Interviewer: A helical tyrosine, touched by several binder side chains, stands out at this site on a GCN5-related N-acetyltransferase from Asticcacaulis.

The target reads: MIRPATTADIAALTRIWEESVRAAYDFLSESDINFYRPYLLAGLMDGEVWVAEDDGAHAGFCVLAGDNTLAMLFIDPVHQRRGVGRALIAHACALRGPLIVEVNEQVTGNVTFYQKCGFAVTGRSDTDAAGNPYPIVFMAQ

The starting minibinder reads: MVRVFGPFEEFERKLVEKLRKLVEAGIDDPEDAEYLYRVIRTYAENFPVFREVYEEMKRRMAQ

Modelled complex:
């Protein structure tokens, strides 16, 4: 089930973000995670957030921004391989039409996942939006 | 990744207000409450603006 997030979800979604990041973003230091967490929290509290639930548990979430930007997509590592990410993308696409995404190049399998969801590479940056040296691949459907 | 907004100090003050609202609403799941407490403590150790929300969360965790 996919539903809008509420304030009651925020702590759980932040925890999913951190566990997912620690599992897949092995290039980030502890200092990096502490730096990004406040911005993640702001996105969750101020953004358009959709939660995927499975048997009453938070399976994942996405954050939509602007006209058609999928700003964040994070899946609880326990719920991987159940199509939660694809379901959230399909939900977002039904709301906003073709999506754009910014993808961390260093996360193994990340670009391939989005290609399988119909995204194609449109560009690249050597740094992320904060100016840190973590390359970003721009992709669009 | 989340976009950066304005000067960091001003962003921190807005974040403190949001964290205060989360603490006041209460967190039902004990693991989520413990997580939020640890997050707030981490920032309060380095940034005084988080001290009040940290003390409030600490009081609630003791209850």
């Amino acid at each position: 089930m996919i539903r809008p997030a509420t304030t009651a979800d925020i702590a759980a979604l932040t925890r999913i973000w951190e566990e997912s990041v620690r599992a897949a973003y092995d290039f980030l230091s502890e200092s990096d995670i502490n730096f990004y967490r406040p911005y993640l929290l702001a996105g969750l509290m101020d953004g358009e957030v959709w939660v995927a639930e499975d048997d009453g548990a938070h399976a994942g979430f996405c954050v939509l921004a602007g006209d058609n930007t999928l700003a964040m997509l994070f899946i609880d590592p326990v719920h991987q391989r159940r199509g939660v990410g694809r379901a959230l993308i399909a939900h977002a696409c039904a709301l906003r039409g073709p999506l754009i995404v910014e993808v961390n190049e260093q996360v193994t399998g990340n670009v391939t996942f989005y290609q399988k969801c119909g995204f194609a590479v449109t560009g690249r940056s050597d740094t992320d939006a904060a100016g840190n040296p973590y390359p970003i691949v721009f992709m669009a459907q | 990744m989340v976009r950066v907004f304005g000067p960091f100090e001003e962003f921190e003050r807005k974040l403190v207000e949001k964290l205060r609202k989360l603490v006041e609403a209460g967190i039902d799941d004990p693991e989520d409450a413990e997580y939020l407490y640890r997050v707030i403590r981490t920032y309060a150790e380095n940034f005084p603006v988080f001290r009040e929300v940290y003390e409030e969360m600490k009081r609630r965790m003791a209850q």

What kind of evidence are we discussing?

Designer: All the structures and effects on binding here are computed, and none is measured. Each mutant is compared with the incumbent, the best design so far.

Interviewer: What does alanine in place of the binder's Asp32 do?

Designer: It is predicted to be harmful. Asp32, on the second helix, touches the target's Ala12 and forms a salt bridge with its Arg15. Alanine cannot pair with that charge, which may be why the mutant has no reliable placement.

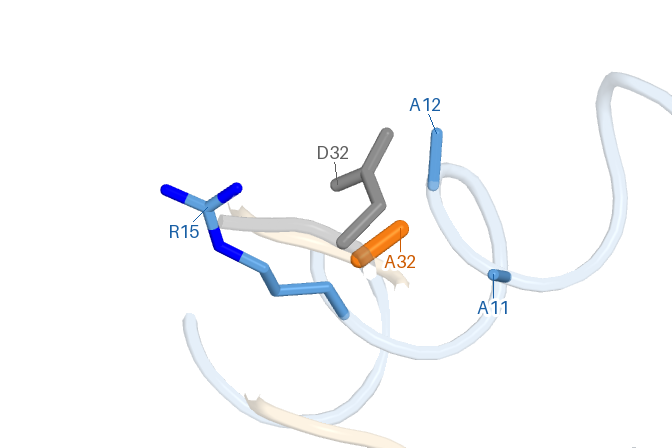
Alanine in place of Asp32, overlaid on the incumbent's pose, with the old side chain gray, the new one orange, and target Ala11, Ala12 and Arg15 blue. The close-ups each come from a single predicted structure, whose polar contacts are dashed; the text follows the consensus of the predictions, so the two can differ.

Interviewer: And valine in place of Phe11, on the first helix?

Designer: That is predicted to be neutral, so the incumbent stays. Valine keeps the ring's contacts with target Pro38 and Tyr39, losing only Ala42, which seems dispensable here.

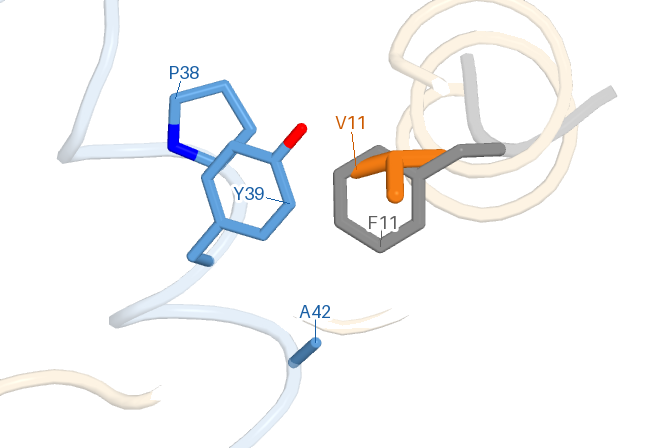
Valine in place of Phe11, beside target Pro38, Tyr39 and Ala42.

Interviewer: What about tyrosine in place of Arg3, in the opening loop?

Designer: Affinity is expected to stay about level. A salt bridge to target Glu102 gives way to a glancing contact with target Tyr39, suggesting that this charge pair adds little.

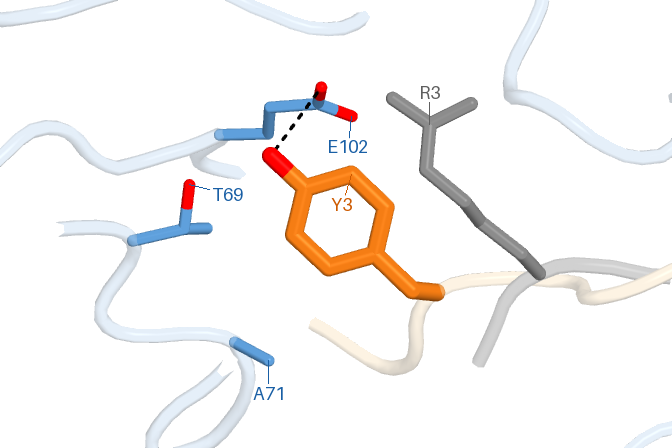
Tyrosine in place of Arg3, with target Thr69, Ala71 and Glu102.

Interviewer: Asparagine in place of Tyr43, on the second helix?

Designer: The mutant underperforms in silico. Tyrosine lies against the target's Asn34, Arg37 and Pro38, hydrogen bonding to Arg37 and the Asn34 backbone. Small, polar asparagine probably covers that surface poorly, and the binder's position becomes uncertain.

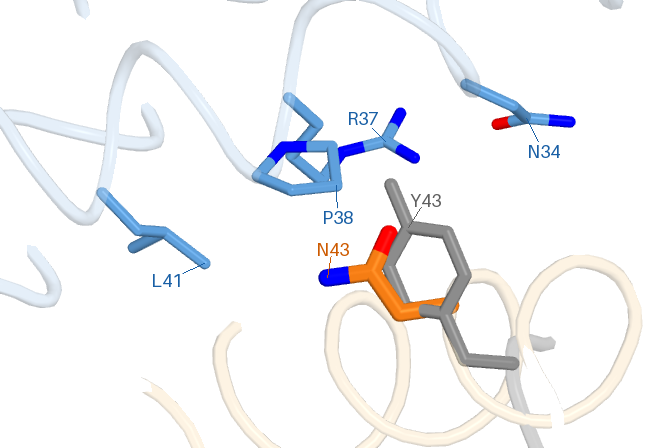
Asparagine in place of Tyr43, with target Asn34, Arg37, Pro38 and Leu41.

Interviewer: How does methionine in place of Asp32 fare?

Designer: It is expected to reduce affinity, and no dependable binding mode emerges. Like alanine, methionine offers target Arg15 no negative charge, so the missing carboxylate is a likelier cause than size.

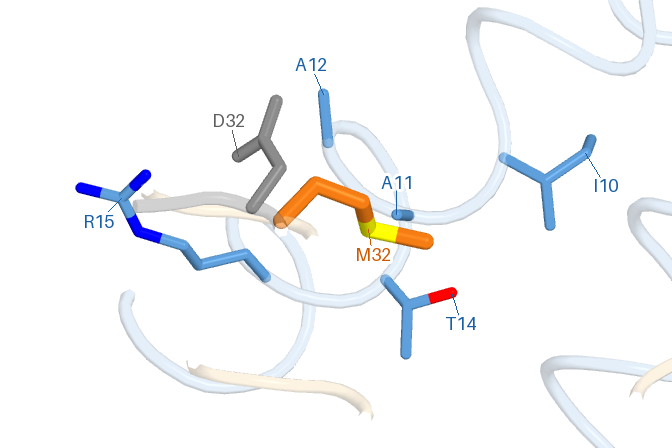
Methionine in place of Asp32, overlaid on the incumbent's pose near target Ala11, Ala12 and Arg15.

Interviewer: Suppose we combine tyrosine in place of both Lys18 and Glu31, leucine in place of Asp32, and glutamine in place of Tyr43.

Designer: The combination is predicted to be deleterious. It removes the side chains that form salt bridges with target Asp46 and Arg15, along with the ring against target Pro38. The complex cannot be modelled with confidence, and no single mutation can be blamed.

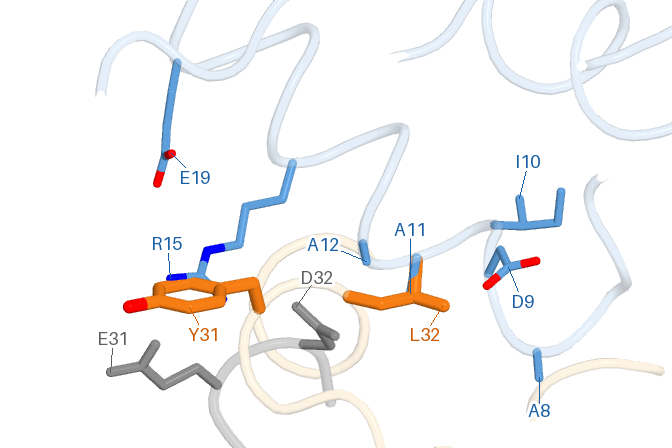
Leucine in place of Asp32 and tyrosine in place of Glu31, overlaid on the incumbent's pose near target Ala12 and Arg15.

Interviewer: And leucine in place of Tyr43?

Designer: This is expected to enhance affinity greatly, and the mutant becomes the incumbent. Leucine gives up tyrosine's hydrogen bonds, keeps target Arg37 and Pro38, and reaches target Leu41. Given the asparagine result, a well-fitted nonpolar group seems to matter more than hydrogen bonding. Elsewhere, binder Lys14 gains a salt bridge to target Asp46, while binder Glu31 loses its bridge to Arg15.

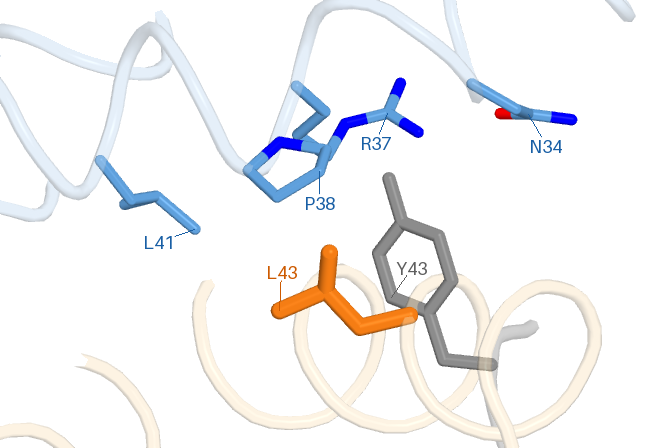
Leucine in place of Tyr43, with target Asn34, Arg37, Pro38 and Leu41.

Interviewer: What happens with leucine in place of Met1?

Designer: It outperforms the incumbent in silico and is carried forward. Met1 offers just a backbone hydrogen bond to target Tyr25. Leu1 adds backbone bonds to the target's Trp17 and Asn104, and nestles among its Trp17, Val21, Tyr25, Leu28 and Tyr36. The branched, less flexible side chain may seat better in this hydrophobic pocket, although binder Arg3 loses its salt bridge.

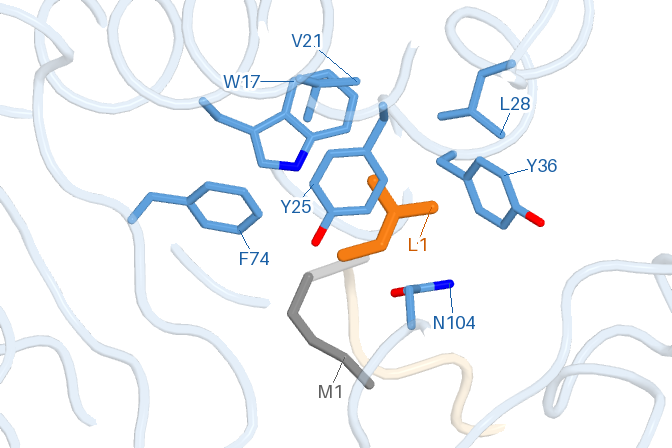
Leucine in place of Met1, among target Trp17, Val21, Tyr25, Leu28, Tyr36 and Asn104.

Interviewer: Phenylalanine in place of Leu19, on the first helix?

Designer: The mutation is predicted to be harmful. The ring keeps leucine's contact with target Met45 and adds target Leu41, so the contacts do not explain the loss.

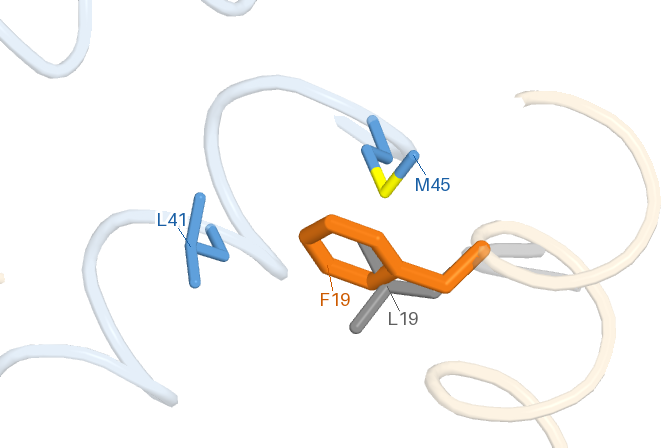
Phenylalanine in place of Leu19, beside target Leu41 and Met45.

Interviewer: Back in the loop, what about valine in place of Phe5?

Designer: It is predicted to be harmless, but is not kept. The ring rests against target Tyr39 and Ala42, whereas valine only grazes Tyr39. Bulk here appears optional.

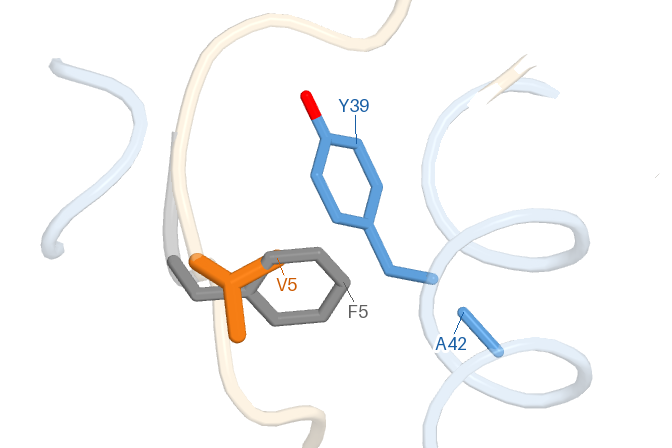
Valine in place of Phe5, beside target Tyr39 and Ala42.

Interviewer: And asparagine in place of Glu12?

Designer: That is expected to reduce affinity sharply. Glu12, on the first helix, has no lasting target contact, and asparagine merely brushes target Pro38. The binder's loop loses some contacts, including Leu1's hydrogen bond to target Trp17, but nothing local accounts for so large a drop.

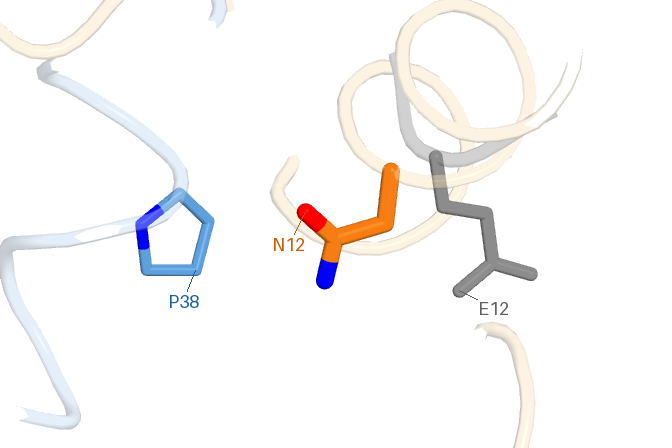
Asparagine in place of Glu12, near target Pro38.

Interviewer: Now take methionine in place of Leu1, threonine in place of Phe5, valine in place of Phe11, and asparagine in place of Glu12.

Designer: Together they are predicted to be neutral, and the incumbent stands. Met1 touches less of the pocket, Thr5 skims target Tyr39, and Val11 retains only that tyrosine. Asn12 now rests on target Pro38, and binder Phe8 gains packing against target Phe35 and Tyr39. The cost of Asn12 apparently depends on its surroundings.

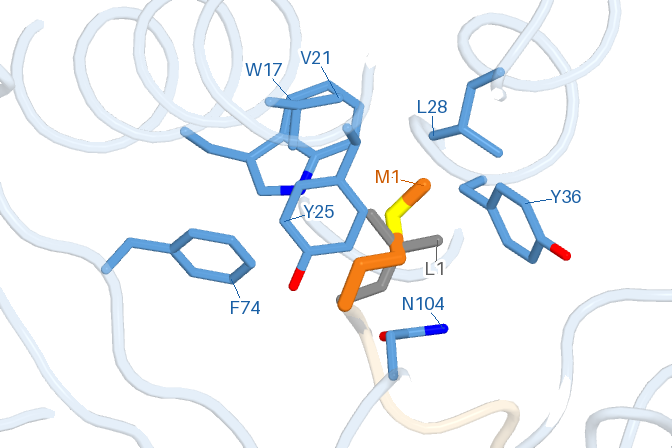
Methionine in place of Leu1, with target Trp17, Tyr25, Leu28, Tyr36 and Asn104.

Interviewer: What of phenylalanine in place of Arg3, proline in place of Phe8, valine in place of Phe11, and asparagine in place of Glu12?

Designer: This set is predicted to be beneficial, and all four mutations enter the incumbent. Phe3 meets target Ala65 and Ala71, as arginine does, and may suit those nonpolar residues better. Pro8 trades target Pro38 and Tyr39 for Phe35, Val11 touches target Tyr39, and Asn12 again settles on Pro38. Perhaps the smaller valine makes room for asparagine, but no mutation earns individual credit. Binder Asn46 also gains a hydrogen bond to target Asn34, while binder Lys14 loses its salt bridge.

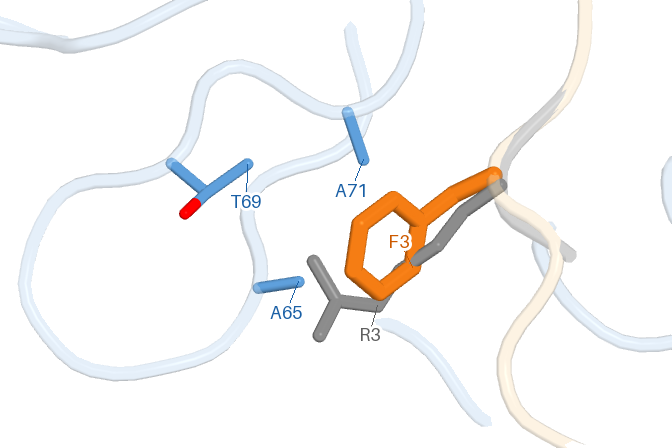
Phenylalanine in place of Arg3, with target Ala65, Thr69 and Ala71.

Interviewer: How about methionine in place of both Leu1 and Leu19, glycine in place of Phe3, and phenylalanine in place of Leu36?

Designer: That mutant underperforms badly in silico. Met1 leaves the pocket for target Tyr39 and Met72, and Gly3 loses the two alanines, only grazing target Ala129. Met19 and Phe36 both gain target Leu41. A dislodged loop is a plausible cause, though the mutations come together.

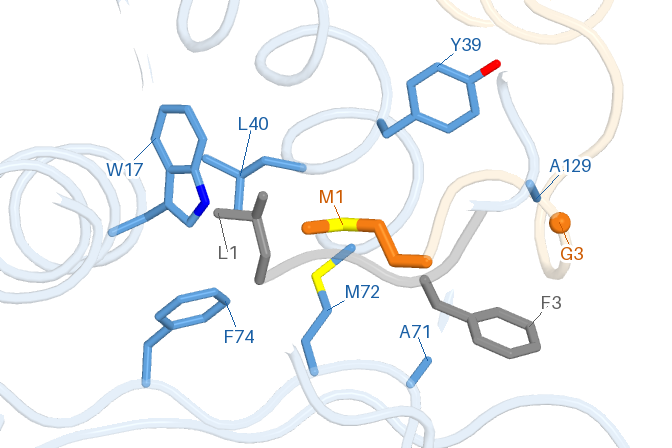
Methionine in place of Leu1 and glycine in place of Phe3, with the incumbent overlaid on the new pose near target Trp17, Tyr39, Met72 and Ala129.

Interviewer: And phenylalanine in place of Leu36 alone?

Designer: It is predicted to be neutral, leaving the incumbent unchanged. This second-helix leucine touches target Ala11, and the ring adds target Ile10 and Leu41 without evident benefit. The preceding drop therefore probably involves the other mutations.

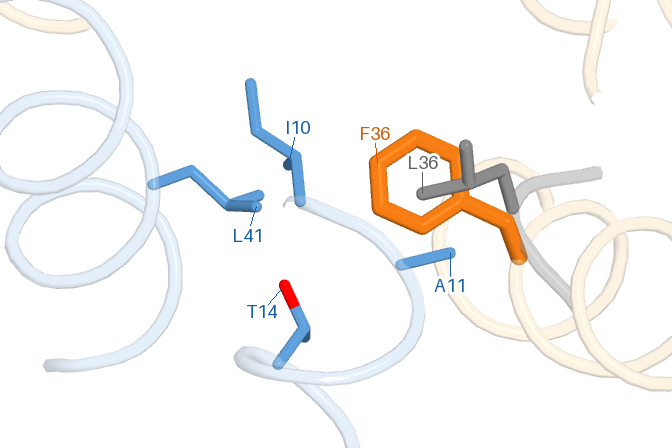
Phenylalanine in place of Leu36, with target Ile10, Ala11, Thr14 and Leu41.

Interviewer: Aspartate in place of Leu36?

Designer: It is predicted to be strongly deleterious, and the binder has no trustworthy placement. Leucine and phenylalanine both suit the nonpolar patch around target Ala11, where burying a charge is presumably costly.

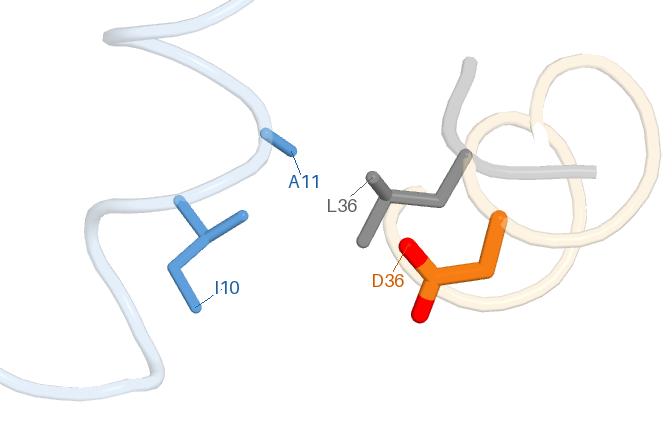
Aspartate in place of Leu36, near target Ile10 and Ala11.

Interviewer: Which design ranks highest overall?

Designer: The one carrying Leu1, Phe3, Pro8, Val11, Asn12 and Leu43. It far outperforms the start in silico, with a confidently predicted interface.

Its sequence is: LVFVFGPPEEVNRKLVEKLRKLVEAGIDDPEDAEYLYRVIRTLAENFPVFREVYEEMKRRMAQ

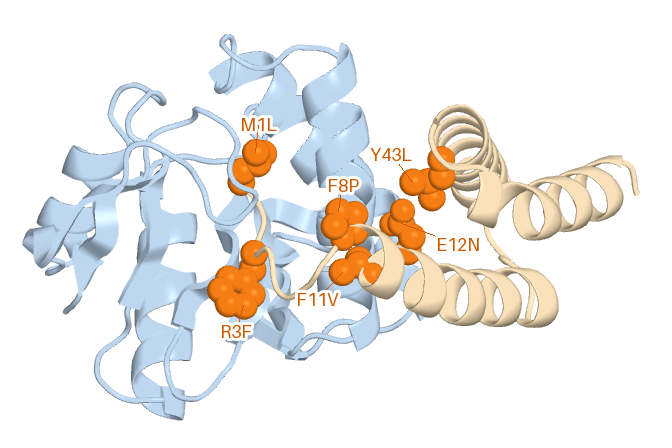
The whole final complex, with the target pale blue, the binder pale orange, and side chains that differ from the start as orange spheres.

Interviewer: So what does this target want from a binder?

Designer: The predictions favor two leucine anchors: binder position 1 in the pocket lined by target Trp17, Tyr25 and Tyr36, and position 43 against target Arg37, Pro38 and Leu41. The binder's Val2, Val4, Phe5 and Val11 surround target Tyr39 with nonpolar groups, though positions 5 and 11 need no ring. Phe3, Pro8, Val11 and Asn12 are favored as a set.

They also favor keeping the binder's Asp32, although it ends up against target Ala11 without its original salt bridge, plus leucine at 19 and a hydrophobic residue at 36. They argue against aspartate at 36, asparagine at 43, phenylalanine at 19, asparagine at 12 on its own, and combinations that pull the first residue out of its pocket.